# Reshaping a minibinder against RPABC3

We start with a 74-residue minibinder whose first two helices, and the loop between them, lie across the strands and loops of its target. That target is RPABC3 from Basidiomycota, a subunit shared by RNA polymerases I, II and III.

Here is the target: MSTSIVFDHLFTVDSIDKDGKKFDRVARVGAISTTPNLNCIIDLPIEIFSLSQNEKFTLALSTSLSSDNGTSGWRPGMGNEGLAADYEYVCFGKVYKFDEGKQEIATAYISFGGLLLAITGHVRYLTDISVGEDIYLLIRR

And our starting design: LEYLREFFEPGFVYLPKGYSAEELVEIFRKVQEEIWEYIIEFLGVKEEEEEEFKEASEEGLKRQKEILKELEKQ

Backbone model:
Amino acid sequence: MSTSIVFDHLFTVDSIDKDGKKFDRVARVGAISTTPNLNCIIDLPIEIFSLSQNEKFTLALSTSLSSDNGTSGWRPGMGNEGLAADYEYVCFGKVYKFDEGKQEIATAYISFGGLLLAITGHVRYLTDISVGEDIYLLIRR
Amino acid sequence: LEYLREFFEPGFVYLPKGYSAEELVEIFRKVQEEIWEYIIEFLGVKEEEEEEFKEASEEGLKRQKEILKELEKQ
């Protein structure tokens, strides 16, 4: 908990608008990780940032962009304002729901101004994500 | 399921290349308008709560504009 990065995983796009395209300006992207039982569904504003089928990307969540929350956990590859080239999409949001299912599988739900992110996986990957916390989403390819 | 007034008050996006703060806010406004009915249904917002939720959305866009304007000042 002393580091600002609370989640950092590599995903591969598995689906785009699986149930058909419902929005002109938003794509719903499903992605799976090489980490077992870890996947996400993310709504992306495609005029600003989009992903393609089978594309690999890193999804990180941080409680701070300055890494001043008791750590110097900001790394050269993580990108803040000075290293924006390393991250292509950065947005701020709020964790609004956390569902714990059976067999240690949980889902964290995060809203970025109404654009949703759901991360499903083993609770050990989600332990530092808490309802009501402010959080930064950082995506790079 | 808990409804937070802050659901639509995220503070920002990073300022991507080639966009002004005003262009980004307009894109976000149109995105929110497009997804509004889906979000209302997804969260189970009751008819009596919808006006309050809409006010929160408008406040979030205003806050987002302020933050993006600050980023633009670089």

Every structure and binding effect here is computed, not measured. Each round makes its swaps in the binder, always starting from the running best.

## Round 1: Glu6Asp, Gly11Asp, Glu34Leu

Glu6, in helix 1, forms a salt bridge with target Lys94, and loop residue Gly11 grazes target Phe92. Glu34, in helix 2, hydrogen-bonds to the backbone of target Asp24 and Arg25. Think of these swaps as a large downgrade to predicted binding. No reliable pose emerges, so we cannot assign blame.

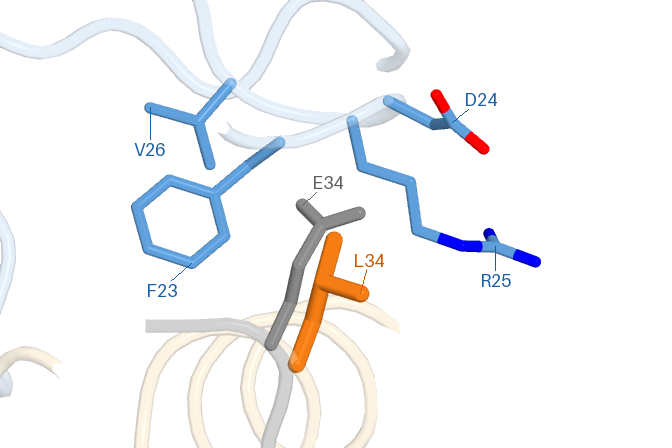
Glu34Leu beside target Phe23, Asp24 and Arg25, with the old side chain gray, the new one orange and the target's residues blue. In every panel, a dashed line is a polar contact in that particular model; some don't hold up in repeat predictions, and the text doesn't count them.

## Round 2: Pro10Gln, Gln32Met, Glu34Phe

Pro10 brushes target Phe92, Gln32 hydrogen-bonds to the backbone of target Gly113, and Glu34 holds the target's Asp24 loop. Following these swaps, the binder is predicted to bind far more weakly. Again there is no dependable pose, though replacing two hydrogen-bonding side chains with nonpolar ones is a plausible cause.

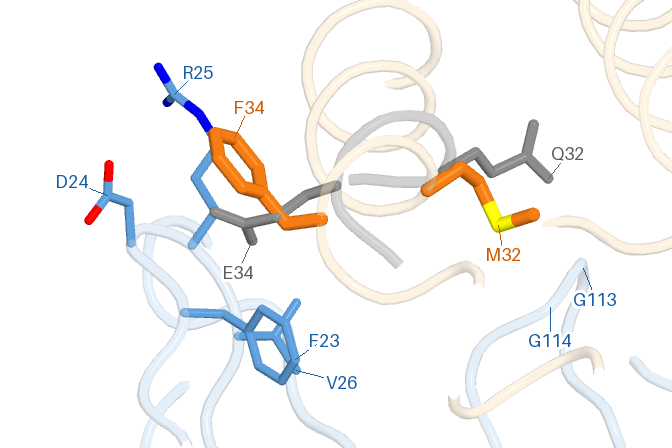
Glu34Phe and Gln32Met with target Asp24, Arg25 and Gly113.

## Round 3: Tyr19Lys

Tyr19, in the loop, hydrogen-bonds to the backbone of target Glu47. With Tyr19Lys, the modelled binder grips the target about the same. Lysine only skims that residue, suggesting the bond is dispensable. We keep the starting design.

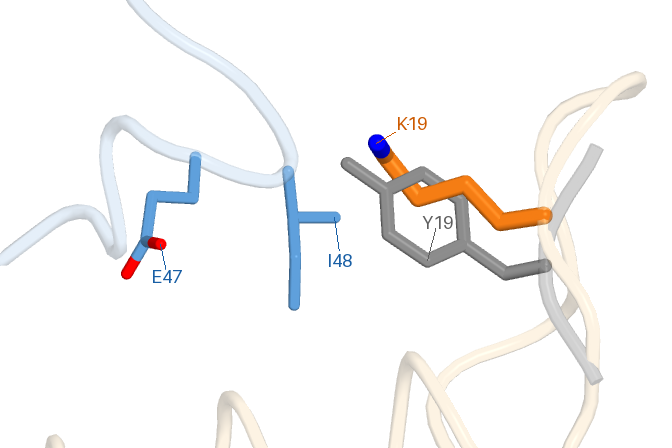
Tyr19Lys beside target Glu47 and Ile48.

## Round 4: Glu6Phe, Lys30Leu, Glu34Arg

Glu6 pairs with target Lys94, while Lys30 and Glu34 both lie against target Arg25. This variant behaves, in prediction, as a severely compromised binder. Without a trustworthy pose, we can only suspect that Arg34 repels the target's arginine.

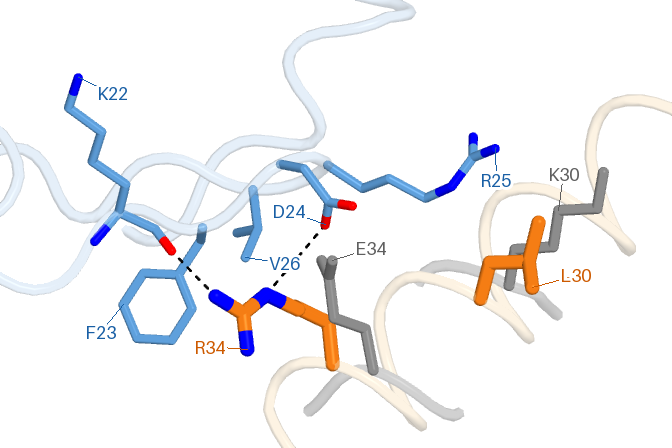
Glu34Arg and Lys30Leu with target Lys22 through Val26.

## Round 5: Glu34Ile

Now Glu34, with its hydrogen bonds to the target's backbone, changes alone. Predicted affinity after Glu34Ile is reduced. Isoleucine still rests against target Phe23, Asp24 and Arg25, but its side chain cannot hydrogen-bond. Packing alone seems insufficient here.

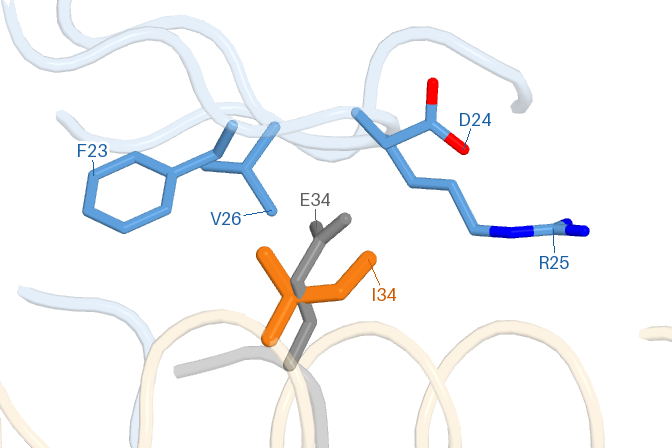
Glu34Ile beside target Phe23, Asp24 and Arg25.

## Round 6: Phe28Asp

Phe28, in helix 2, leans on target Ile48. Think of Phe28Asp as a downgrade to computed binding. Aspartate finds no lasting contact, probably because a short, charged side chain is a poor partner for a hydrophobic surface.

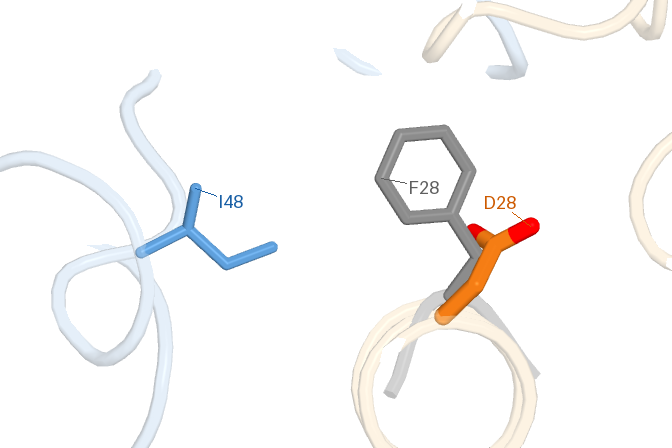
Phe28Asp with target Ile48.

## Round 7: Phe7Thr

Phe7, in helix 1, nestles among target Tyr96, Ser111, Gly114 and Leu116. Following Phe7Thr, the binder is expected to bind more weakly. Of those partners, threonine keeps only Ser111 and loses the backbone hydrogen bond to it. It is probably too small for this patch.

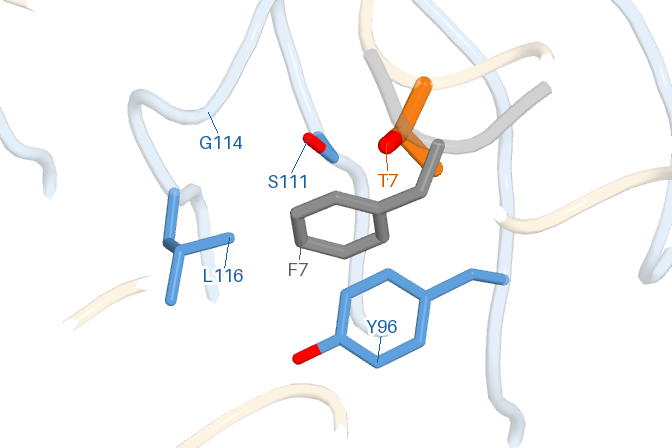
Phe7Thr among target Tyr96, Ser111, Gly114 and Leu116.

## Round 8: Pro10Gly, Val31Ala, Ile35Leu

Pro10 sits lightly by target Phe92. In helix 2, Val31 meets target Val26 and Leu115, and Ile35 meets target Phe23 and Gly114. With these swaps, the modelled binder grips the target far better, and all three enter the running best.

Ala31 makes only glancing contact, while Leu35 reaches target Val26, Asp43 and Leu115 and keeps Phe23. Alanine may make room for leucine, and glycine may relax the loop, but we cannot credit any one swap.

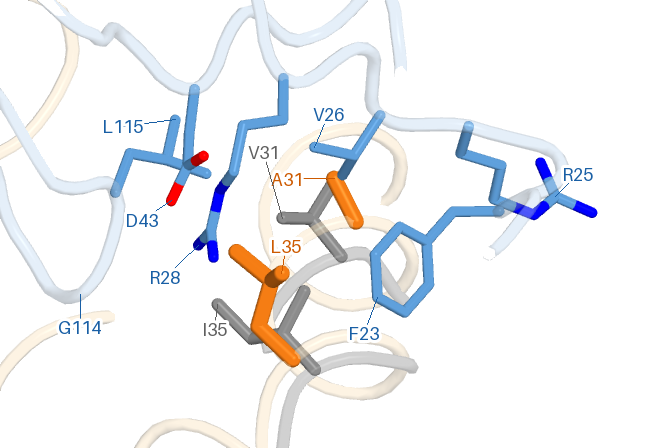
Ile35Leu and Val31Ala with target Phe23, Val26, Asp43 and Leu115.

## Round 9: Phe7Lys, Phe8His, Ile67Trp

Phe7 covers the patch around target Leu116, Phe8 touches target Gly114, and Ile67, in helix 3, meets target Trp74. This variant is predicted to be a badly compromised binder. Trp67 retains its partner, but Lys7 keeps only target Tyr96 and His8 makes little contact. The loss at position 7 likely contributes, echoing round 7.

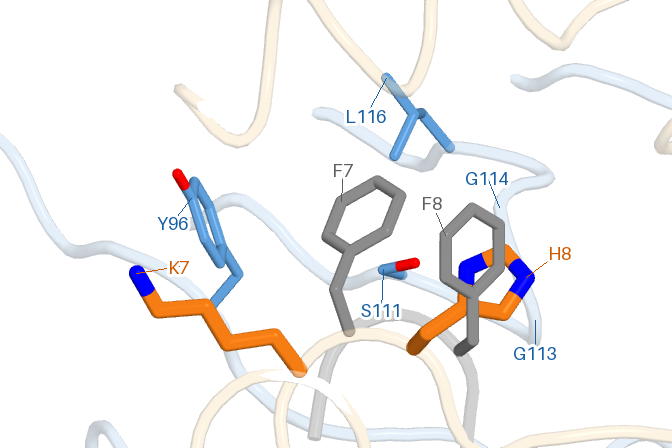
Phe7Lys and Phe8His with target Tyr96, Gly114 and Leu116.

## Round 10: Gly11Leu, Lys30Asp, Leu43Asp

Gly11 now shares a backbone hydrogen bond with target Phe92. In helix 2, Lys30 adjoins target Arg25 and Leu43 touches target Tyr96. Computed affinity after these swaps is sharply reduced.

Yet the backbone bond survives, Asp30 gains a salt bridge, and Asp43 gains a hydrogen bond. Binder Phe42 does leave target Tyr96, but the contacts do not readily explain so large a drop.

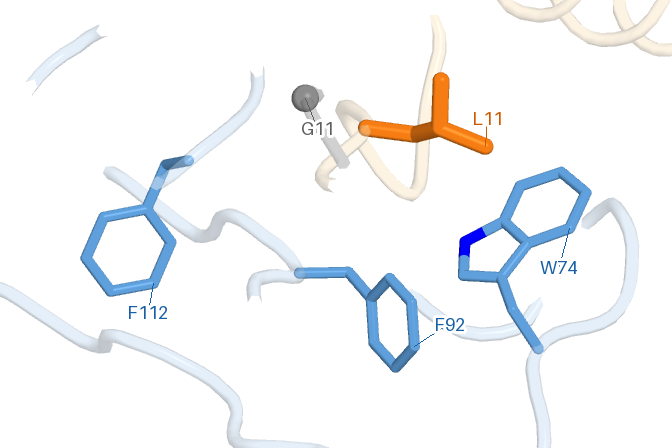
Gly11Leu near target Trp74, Phe92 and Phe112.

## Round 11: Tyr14Thr

Tyr14, in the loop, lies on target strand residues Tyr89 and Val90. Think of Tyr14Thr as an upgrade to predicted binding, which we carry forward. Threonine keeps target Val90 and picks up target Gly79. A compact, beta-branched side chain may fit better beside this strand.

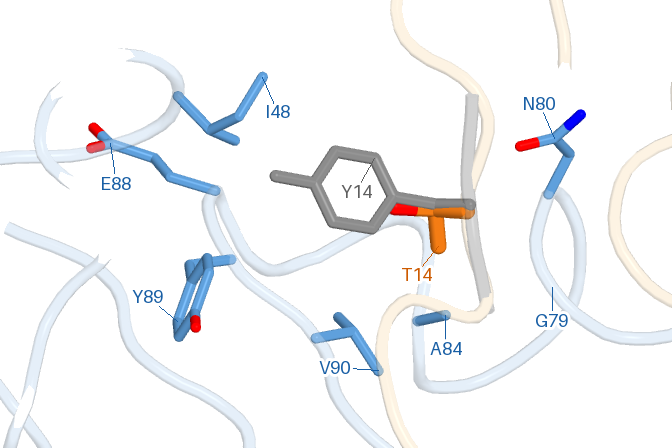
Tyr14Thr with target Gly79, Tyr89 and Val90.

## Round 12: Tyr3Arg, Glu9Lys, Tyr38Glu

Tyr3 has no stable partner, and Tyr38 grazes target Arg28. Loop residue Glu9 touches target Trp74 and forms a salt bridge with target Lys94. Following these swaps, the binder is predicted to bind more weakly. Lys9 now faces a like charge in that lysine, which may outweigh new salt bridges from Lys9 to target Asp134 and from Glu38 to target Lys22 and Arg28.

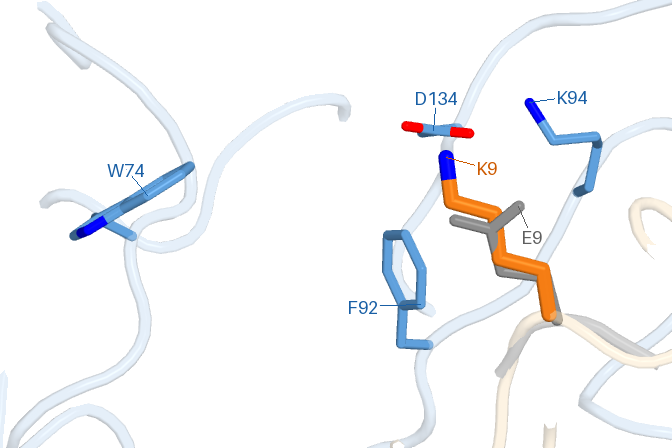
Glu9Lys with target Trp74, Phe92, Lys94 and Asp134.

## Round 13: Glu9Lys, Phe28Trp, Lys30Arg

Glu9 pairs with target Lys94, Phe28 now rests on target Gly113 and Leu115, and Lys30 neighbours target Arg25. This variant behaves computationally as a greatly compromised binder. Arg30 sits much as lysine did, Trp28 adds contacts, and Lys9 again faces target Lys94. Repulsion there, or tryptophan's bulk, could be responsible.

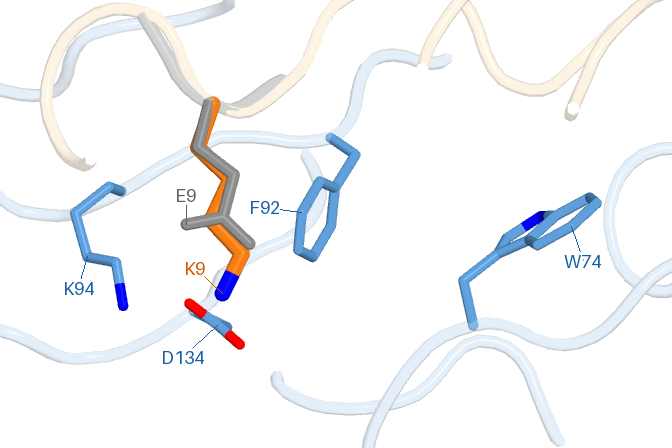
Glu9Lys near target Trp74 and Lys94.

## Round 14: Val13Ala, Glu34Asp, Ile67Thr

Val13 lines target Val90 through Phe92, Glu34 holds the target's Asp24 loop, and Ile67 covers target Trp74 through Pro76. Predicted affinity after these swaps is essentially unchanged, so the running best stays.

Ala13 gains a backbone hydrogen bond with target Val90, and Thr67 loses steady contact. Asp34 gives up a salt bridge to target Arg25 but keeps the backbone hydrogen bonds, which may be what matters there.

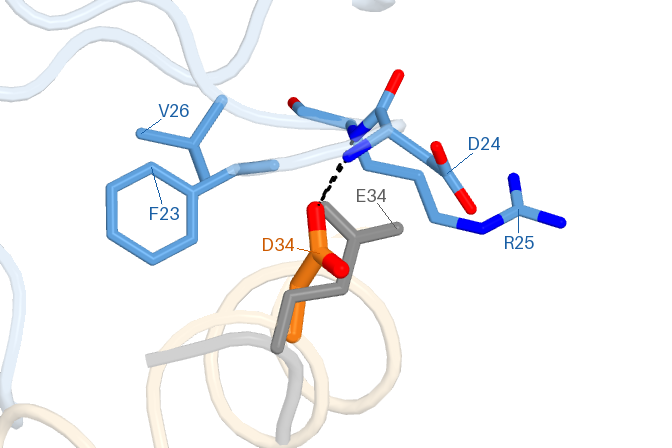
Glu34Asp beside target Phe23, Asp24 and Arg25.

## Round 15: Gln32Arg

Gln32 reaches from helix 2 to hydrogen-bond with the backbone of target Gly113. With Gln32Arg, the modelled binder grips the target far worse. Arginine keeps the bond, and the contacts offer no clear explanation. Its added length or charge may be unwelcome, and nearby binder Leu35 does lose target Asp43.

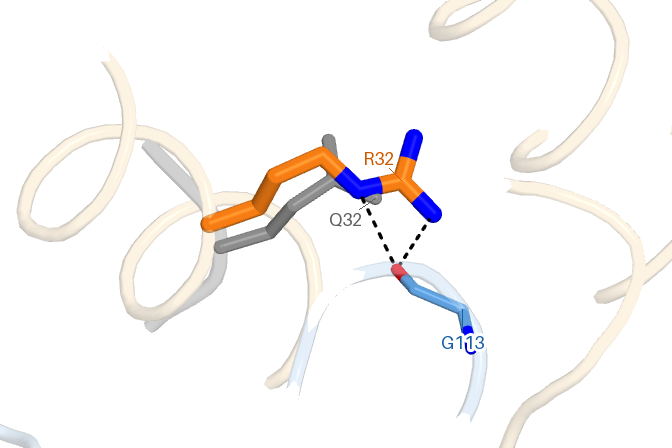
Gln32Arg with target Gly113.

## Round 16: Glu34Ile, Leu35Ile, Tyr38Asn

Along helix 2, Glu34 bonds to the target's backbone, Leu35 contacts target Val26, Asp43 and Leu115, and Tyr38 skims target Arg28. This variant is expected to be a heavily compromised binder. Ile34 loses the hydrogen bonds and Ile35 loses target Asp43, while Asn38 stays peripheral. Round 5 suggests that position 34 explains at least part of this.

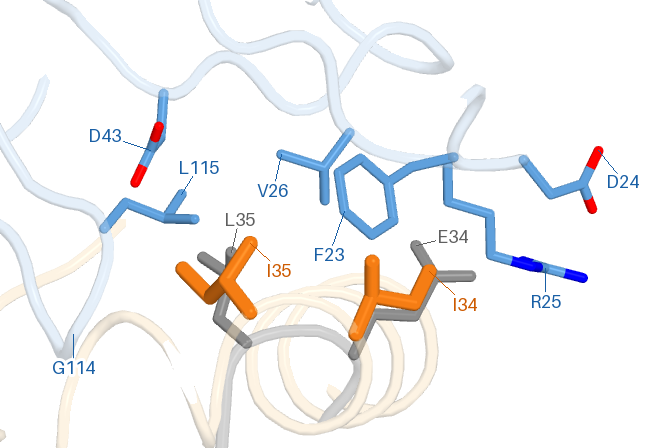
Glu34Ile and Leu35Ile with target Arg25, Val26, Asp43 and Leu115.

## Round 17: Glu6Gln

By now Glu6 only brushes target Lys94. Computed affinity after Glu6Gln is about the same, and we keep glutamate. Glutamine settles against that lysine, so a charge at position 6 appears optional.

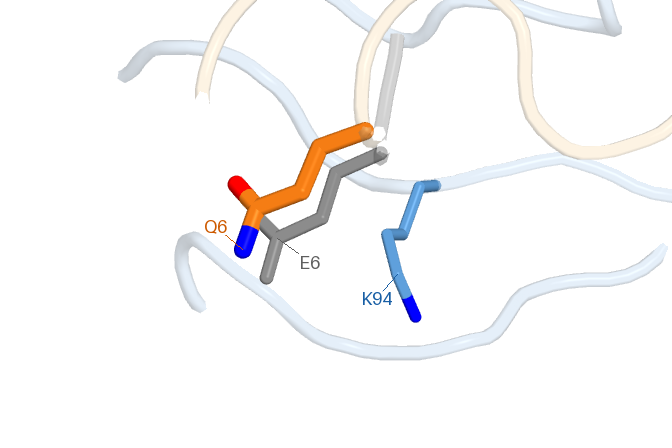
Glu6Gln beside target Lys94.

## Round 18: Lys30Arg

Lys30 lies against target Arg25, positive beside positive. Think of Lys30Arg as a neutral swap for predicted binding, which we leave behind. Arginine preserves both the packing and the like charge, probably explaining the tie.

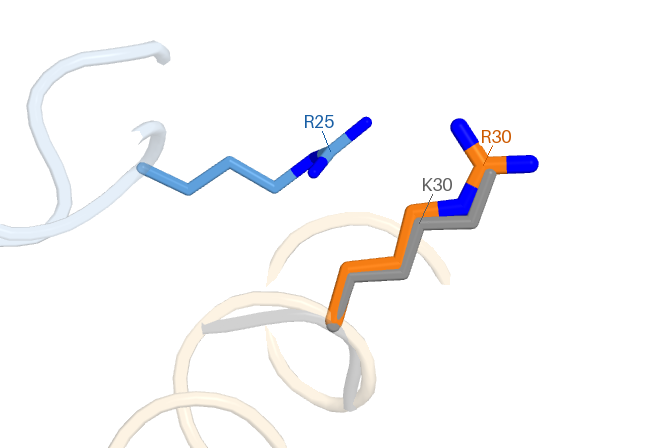
Lys30Arg beside target Arg25.

## Round 19: Ile67Lys

Ile67 spans target Trp74, Arg75 and Pro76. Following Ile67Lys, the binder is predicted to bind about as strongly as before, and isoleucine stays. Lysine keeps only target Trp74, which binder Arg63 releases, suggesting these helix 3 contacts contribute little.

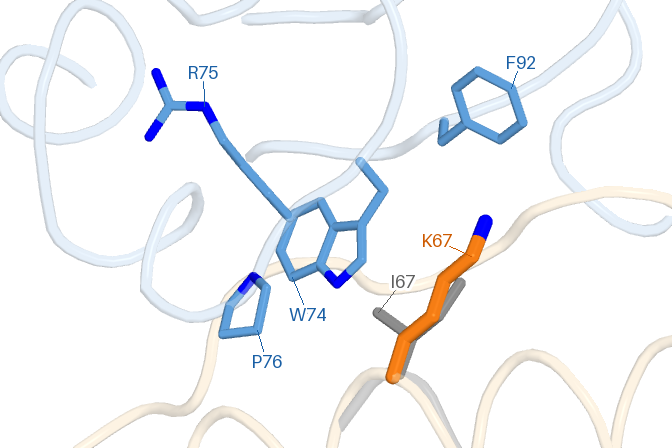
Ile67Lys with target Trp74, Arg75 and Pro76.

## What this target wants

Our overall best carries Pro10Gly, Tyr14Thr, Val31Ala and Ile35Leu. It is predicted to bind far better than the start, with a confidently modelled interface.

Here is its sequence: LEYLREFFEGGFVTLPKGYSAEELVEIFRKAQEELWEYIIEFLGVKEEEEEEFKEASEEGLKRQKEILKELEKQ

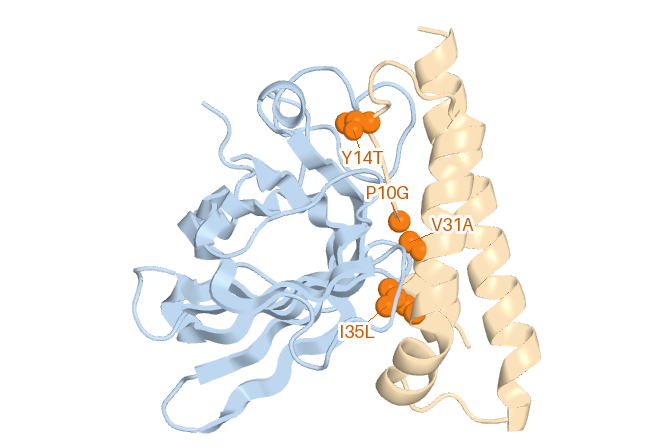
The final complex, with the target pale blue, the binder pale orange and the side chains that differ from the start as orange spheres.

So what do the predictions favor? First comes hydrophobic coverage, with Phe7 on target Tyr96 and Leu116, and Phe28 and Leu35 around target Leu115. Leucine's benefit is seen only together with small residues at 10 and 31. Next comes a loop lying along target Val90 through Phe92, with threonine preferred to tyrosine at 14.

The predictions also favor polar side chains that reach the target's backbone: glutamine at 32, and glutamate or possibly aspartate at 34. Glutamate at 9 seems to suit target Lys94, though that position never changes alone.

They tolerate the single swaps tried at binder positions 6, 19, 30 and 67. They advise against shrinking Phe7, putting aspartate at 28 or arginine at 32, making 34 hydrophobic, and probably placing a positive charge at 9.